The binder covers a mostly helical surface of a Streptomyces phosphopantetheine-binding protein, where hydrophobic side chains lie among a serine, aspartates and an arginine. All structures here are computational predictions, and every outcome is calculated from the modelled interface rather than measured.

Target sequence: MVAHAPTVTSEMILRLIRSQIPDIFAERPLSEDADLWQAGMDSLSSVAVVVAVEEEYDVEFPDELLTREVFSSAAAISAAVRGLVD

The starting binder is a nanobody (VHH): QVQLVESGGGLVQAGGSLRLSCTASGRTSGIDIMAWFRQAPGKERDRVSAINIYDGTTWYHDSVKGRFTISRDNAKNTVYLQMNSLKPEDTAVYYCAATELIGAETESKYKYWGQGTQVTVSS

Computed backbone of the complex, before any changes:
Amino acid sequence: MVAHAPTVTSEMILRLIRSQIPDIFAERPLSEDADLWQAGMDSLSSVAVVVAVEEEYDVEFPDELLTREVFSSAAAISAAVRGLVD
Amino acid sequence: QVQLVESGGGLVQAGGSLRLSCTASGRTSGIDIMAWFRQAPGKERDRVSAINIYDGTTWYHDSVKGRFTISRDNAKNTVYLQMNSLKPEDTAVYYCAATELIGAETESKYKYWGQGTQVTVSS
């Protein structure tokens, strides 16, 4: 039986972000609504996050979703990925 | 729309320096990244350097790291590429490019392009 893709949750997205940018989690955990750009994600580390999310969920973000707004929080990323897999 | 105009190209001897400028005009408020690409005759166009206009984070191709410096003057909507220790293999048409997309590493993600400026490095 073929396994289903993992369920998209903000919790999993935060784990992926932590794996790519552990430094922004150094002093405290981030909520799913925390602004990732203000927390310290920069343009280079955002690329790592995009790739990690695409690999985890086997998706490719279309250009219209590769925006600062979509990548502003784990919740926003989760919503975008959910739209791609549904 | 956004219009990009490059300047500063020319002929220089190996070991010399040039500074390229790129000025953006029009509706620039959405731009996330500005970058320099170059294309030598018979070669594909490659990204040389990039800068994020919000956080100032820079990127350099390994072939230019330590020799080239990208910077931005926010008041003038201008990006500079300071090119030092130039080599004949740096000879190319240099293009300024800009995009509204995050994480744009490949030329297909860049929506706005200048006309290019020739840089020729003689031995």
């Amino acid at each position: 039986m073929v396994a289903h893709a993992p369920t998209v949750t903000s919790e999993m997205i935060l784990r992926l972000i932590r794996s790519q940018i552990p430094d922004i989690f150094a002093e405290r955990p981030l909520s799913e609504d925390a602004d990732l750009w203000q927390a310290g994600m920069d343009s280079l580390s955002s690329v790592a996050v995009v790739v990690a999310v695409e690999e985890e969920y086997d998706v490719e973000f279309p250009d219209e979703l590769l925006t600062r707004e979509v990548f502003s929080s784990a919740a926003a990323i989760s919503a975008a990925v959910r739209g791609l897999v549904d | 729309q956004v219009q990009l105009v490059e300047s500063g190209g020319g002929l220089v001897q190996a070991g010399g320096s040039l500074r390229l400028s790129c000025t953006a005009s029009g509706r620039t408020s959405g731009i996330d990244i500005m970058a320099w690409f170059r294309q030598a005759p018979g070669k594909e166009r490659d990204r040389v350097s990039a800068i994020n206009i919000y956080d100032g984070t820079t990127w350099y191709h390994d072939s230019v790291k330590g020799r080239f410096t990208i910077s931005r003057d926010n008041a003038k909507n201008t990006v500079y590429l300071q090119m030092n220790s130039l080599k004949p293999e740096d000879t190319a048409v240099y293009y300024c490019a800009a995009t509204e997309l995050i994480g744009a590493e490949t030329e297909s993600k860049y929506k706005y392009w200048g006309q290019g400026t020739q840089v020729t490095v003689s031995s």

Residues are numbered sequentially along each chain, not by an antibody scheme. In the starting design, CDR1 reaches target R68, and CDR2 meets target S43, L44 and R68. CDR3 lies against target W37, D63, F71 and the loop from L66 to R68. Each variant is built from and compared with the working design, the best one so far.

## Variant 1: I to Y at position 102

Binder I102, in CDR3, nestles against target W37, L66, T67, R68 and F71, and its backbone hydrogen-bonds to that of L66. Changing it to Y is computed to be strongly unfavorable. The model finds no reliable placement for this variant, so new contacts cannot be read. A rigid ring tipped with a hydroxyl may fit this largely hydrophobic pocket poorly.

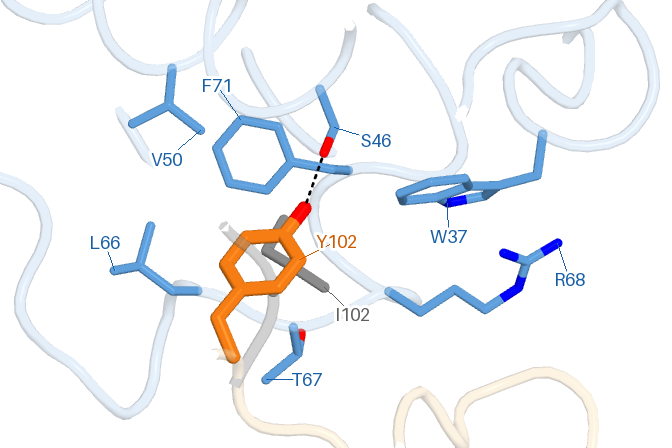
I to Y at position 102, with the old side chain in gray, the new one in orange, and target residues including W37, L66 and F71 in blue. Each close-up shows one of several predicted models, with close polar atoms joined by dashes; a bond that most other predictions lack is treated as absent in the text.

## Variant 2: K to R at position 109

Binder K109, in CDR3, rests against target D63 and forms a salt bridge with it. With R here, the variant underperforms in silico. Its pose is uncertain, so contacts offer no explanation. Since the positive charge is retained, the broader, longer tip of arginine may be the difficulty.

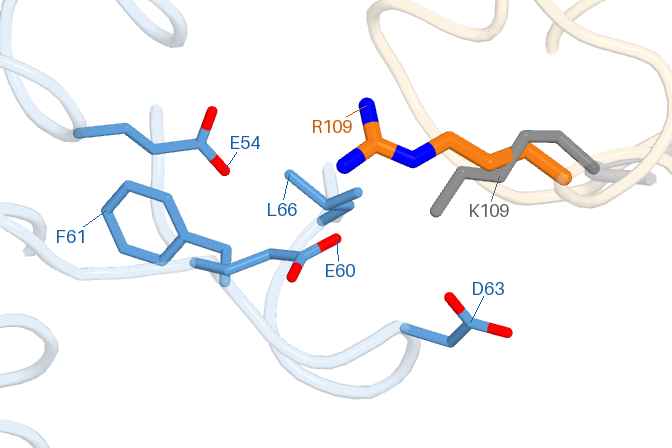
K to R at position 109, with target E54, E60, F61, D63 and L66.

## Variant 3: D to G at position 32

Binder D32, in CDR1, forms a salt bridge with target R68. Replacing it with G is predicted to be very harmful, and the binder has no dependable pose. Glycine removes the charge partner of R68 and can make a loop more flexible, either of which could contribute.

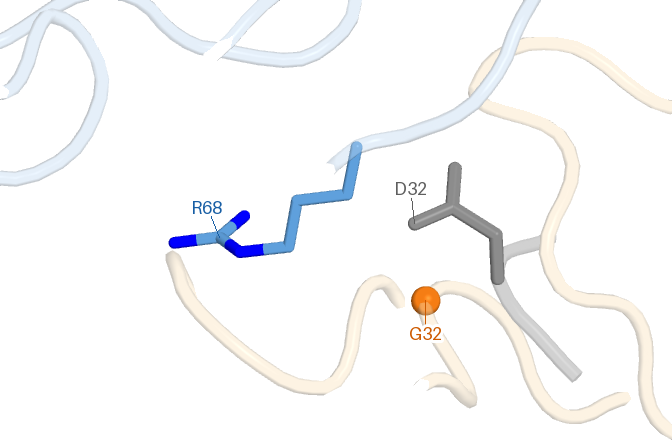
D to G at position 32, with target R68.

## Variant 4: Y to R at position 54

In CDR2, binder Y54 lies against target R68. An R at this position makes the design less likely to bind, by the model. The predicted complex is too uncertain to inspect, but exchanging an aromatic ring for a positive charge beside another arginine plausibly replaces good packing with repulsion.

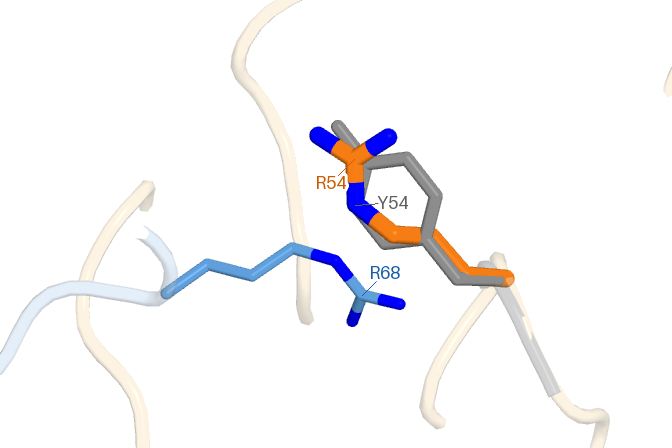
Y to R at position 54, with target R68.

## Variant 5: I to W at position 102

This change puts the largest side chain where binder I102 meets target W37, F71 and the L66 to R68 loop. The variant underperforms by a wide margin in silico. No trustworthy pose emerges, and a reasonable inference is that the indole is too bulky for the pocket.

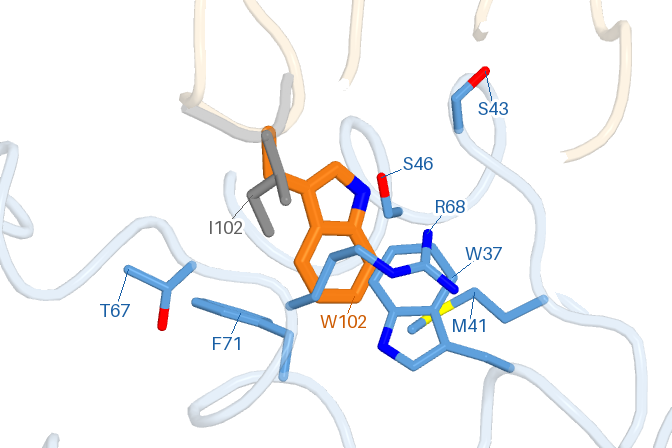
I to W at position 102, laid onto the working design's pose, with target residues including W37, M41, R68 and F71.

## Variant 6: I to F at position 102

F, an aromatic with no polar group, replaces binder I102 against target W37, F71 and the neighbouring loop. The change is computed to be unfavorable, though less severely than Y or W. The pose is unresolved here too. The pocket may prefer a branched aliphatic shape, with the smallest of these rings causing the least disruption.

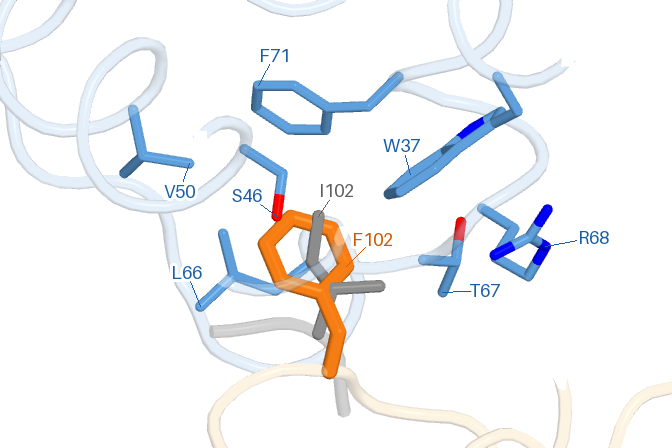
I to F at position 102, with target residues including W37, L66, R68 and F71.

## Variant 7: G to I at position 103

Binder G103, in CDR3, has no side chain and only grazes target V47. With I in its place, the variant far outperforms the working design in silico. I103 sits against target V47 and V50, probably burying a hydrophobic patch of helix that glycine leaves uncovered. This variant becomes the working design.

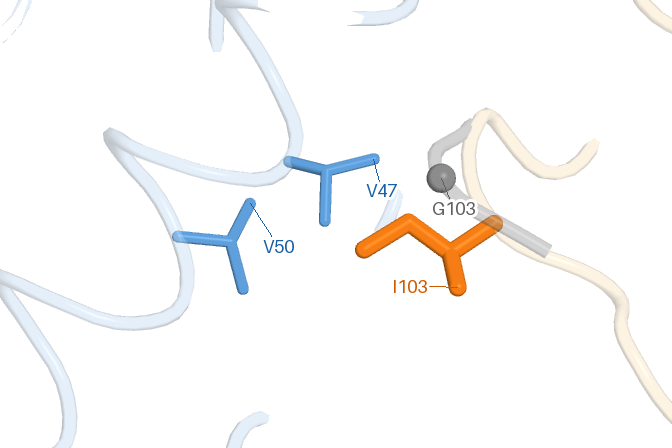
G to I at position 103, with target V47 and V50.

## Variant 8: L to H at position 101

Binder L101, in CDR3, leans on target D63. Changing it to H is predicted to be harmful. H101 keeps that contact and adds a hydrogen bond to the D63 backbone, while binder D55 loses its packing against target D42. The new bond may not repay the cost of taking a polar ring out of water, or the shift elsewhere in the interface.

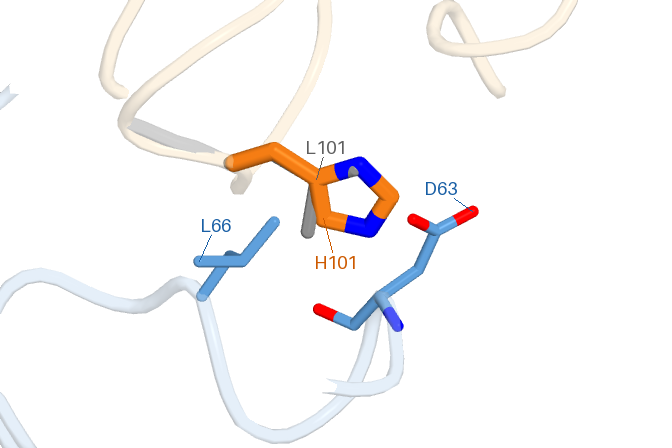
L to H at position 101, with target D63 and L66.

## Variant 9: Y to F at position 54

This change removes the hydroxyl from binder Y54, which lies against target R68. The variant performs about the same as the working design in silico. F54 still meets R68, and binder L101 gains a contact with target L66 without evident benefit. The ring seems to matter more than the hydroxyl. The working design keeps Y54.

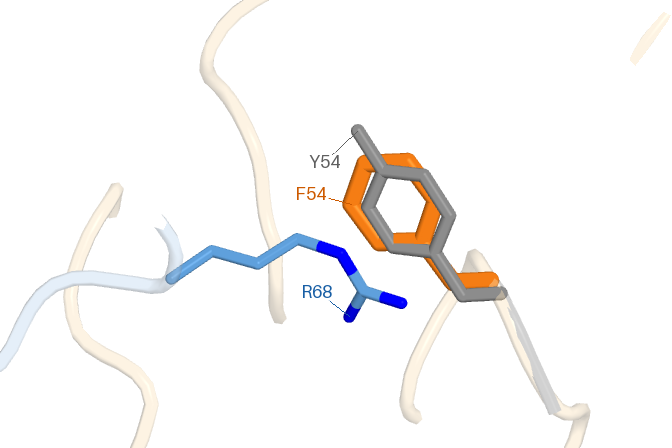
Y to F at position 54, with target R68.

## Variant 10: E to D at position 105

Binder E105, in CDR3, makes no consistent contact with the target. Shortening it to D is predicted to be harmless, with no gain either. D105 also has no stable partner and carries the same charge, which probably leaves the interface undisturbed. E105 stays.

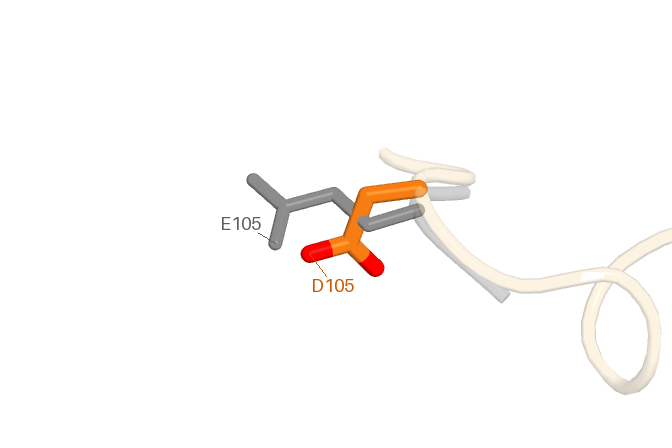
E to D at position 105, with no target residue near enough to draw.

## Variant 11: I to V at position 102

V trims one carbon from binder I102, which touches target W37, L66, T67, R68 and F71. By the model, the result is much less likely to bind. V102 keeps the backbone hydrogen bond to L66 and most of the packing, but no longer reaches F71. Taken with the aromatic variants, this suggests a pocket that needs filling yet accepts little extra bulk.

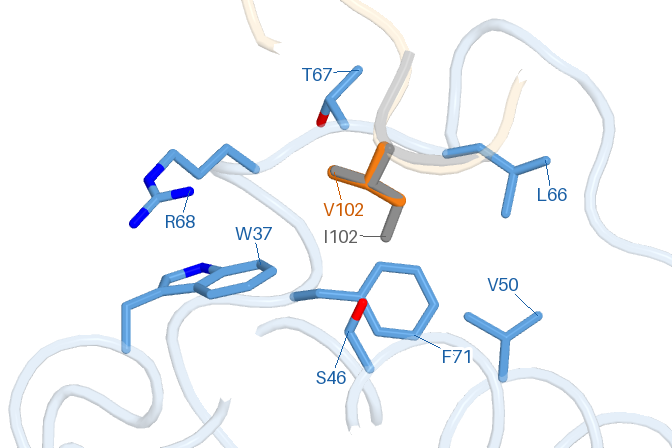
I to V at position 102, with target residues including W37, L66, T67 and F71.

## Variant 12: K to Y at position 109

An uncharged aromatic replaces binder K109, the salt-bridge partner of target D63. This is computed to be highly unfavorable. Y109 still touches D63, but the salt bridge is gone, and a new contact between binder I103 and target L66 does not compensate. Charge appears important here, while the milder loss with R suggests that shape counts too.

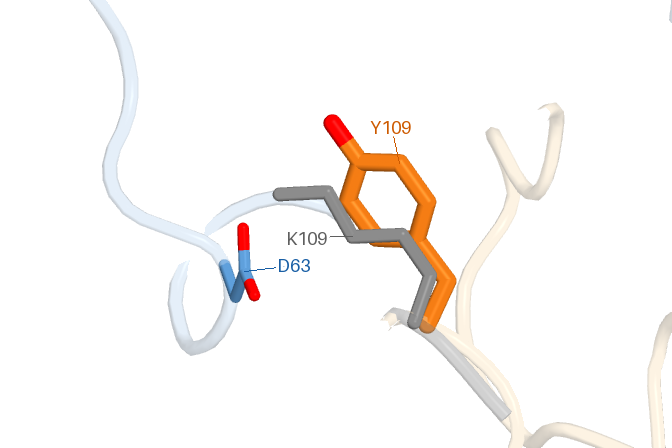
K to Y at position 109, with target D63.

## Variant 13: T to I at position 57

Binder T57, in CDR2, touches target L44 in the starting design and hydrogen-bonds to target S43 in the working design. Changing it to I is predicted to be helpful. I57 gives up the hydrogen bond and settles against target D42 and L44. Covering the leucine with a larger nonpolar group is probably worth more than a polar bond that water can replace. The working design now carries I57 along with I103.

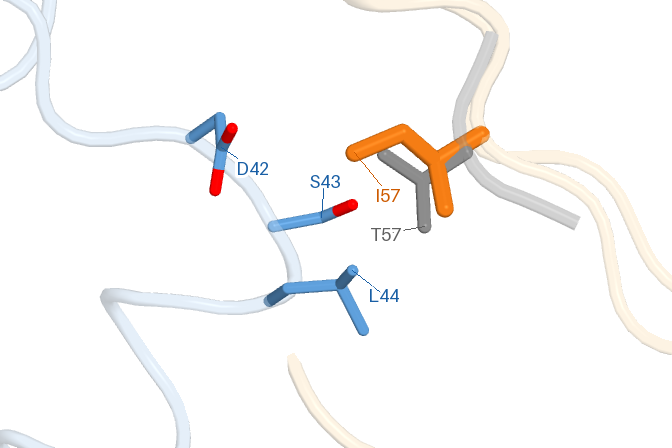
T to I at position 57, with target D42, S43 and L44.

## Variant 14: I to F at position 102

With I57 and I103 now present, F again replaces binder I102 against target W37, F71 and the L66 to R68 loop. The variant underperforms in silico. F102 keeps the backbone hydrogen bond and reaches target S46 and V50, but loses touch with R68. Binder D32 also loses its salt bridge to R68 and merely rests against it. The ring may win its extra packing at the expense of that charge pair.

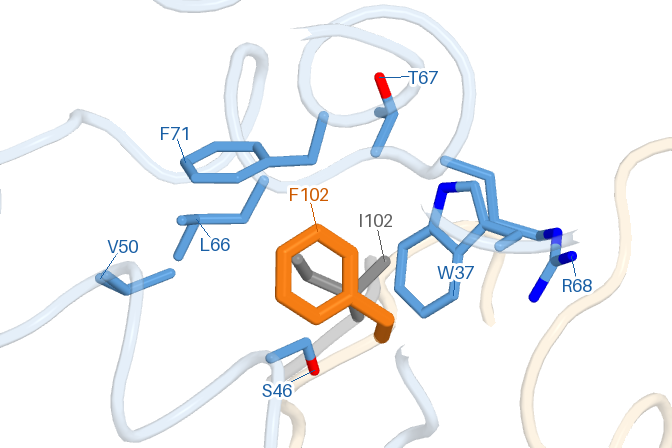
I to F at position 102, with target residues including W37, S46, V50 and R68.

## Variant 15: Y to F at position 54

Binder Y54, still against target R68, is changed to F, this time with I57 nearby in CDR2. The change is computed to be neutral. F54 preserves the R68 contact, again suggesting that the hydroxyl is dispensable. The change is not carried forward.

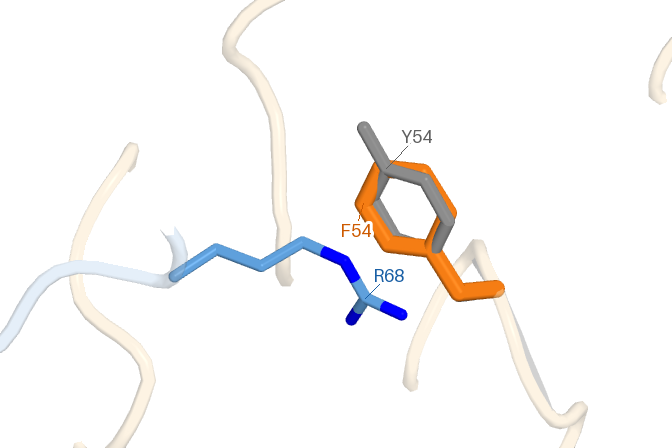
Y to F at position 54, shown beside target R68.

## Variant 16: Y to S at position 54

S keeps a hydroxyl but removes the ring of binder Y54, which contacts target R68. The model rates this variant less likely to bind. S54 hydrogen-bonds to R68 in place of the earlier packing. Since F is tolerated while R and S are unfavorable, an aromatic face probably suits this arginine best, perhaps through a cation-pi interaction.

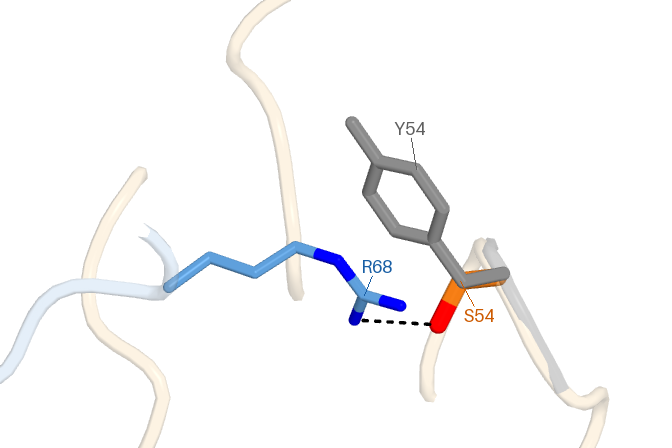
Y to S at position 54, with target R68.

## Variant 17: D to E at position 55

Binder D55, in CDR2, hydrogen-bonds to the backbone and side chain of target S43, close to the like charge of target D42. Lengthening it to E is predicted to be severely harmful. E55 touches D42 and forms a salt bridge with target R68, but the bonds to S43 disappear. The shorter side chain seems to hold its carboxylate at the spacing S43 needs, and the new charge pair does not make up for that fit.

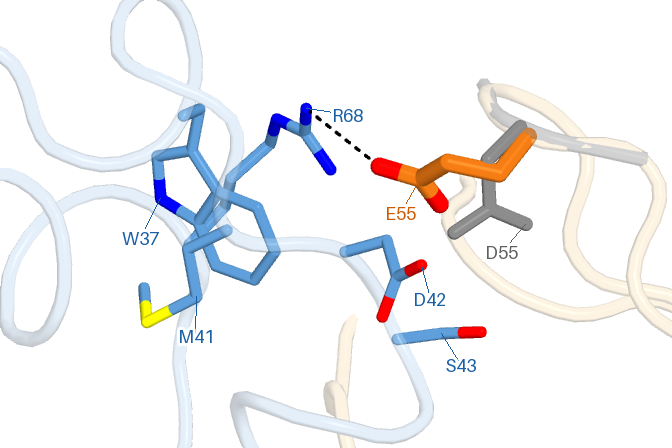
D to E at position 55, with target W37, M41, D42, S43 and R68.

## The resulting design

The best design overall carries G to I at position 103 and T to I at position 57. It far outperforms the starting design in silico, and its interface is predicted with confidence.

Final sequence: QVQLVESGGGLVQAGGSLRLSCTASGRTSGIDIMAWFRQAPGKERDRVSAINIYDGITWYHDSVKGRFTISRDNAKNTVYLQMNSLKPEDTAVYYCAATELIIAETESKYKYWGQGTQVTVSS

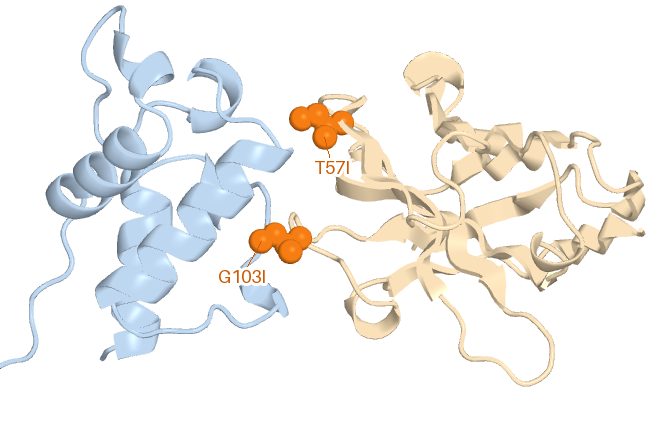
The whole final complex, with the target in pale blue, the binder in pale orange, and the changed side chains I57 and I103 as orange spheres.

## What this target wants from a binder

The predictions favor a closely fitted hydrophobic centre in CDR3. Binder I102 fills the pocket at target W37 and F71 while hydrogen-bonding to the L66 backbone, and I103 extends the packing over target V47 and V50 for the largest computed gain. In CDR2, nonpolar I57 adds a smaller gain beside target L44.

Around that centre, the predictions favor specific partners: binder D32 to pair with target R68, an aromatic Y or F at position 54 to lie against the same arginine, the short D55 to hydrogen-bond with target S43, and K109 to pair with target D63. L is preferred to H at position 101, while position 105 accepts either acidic residue.

By the model, the changes to avoid are shrinking position 102 or making it aromatic, removing the charge at 32, replacing the lysine at 109, losing the ring at 54, and lengthening the acid at 55. A new hydrogen bond or salt bridge is not enough on its own: H101, S54 and E55 each make one, each comes with the loss of an existing contact, and all are predicted to weaken binding.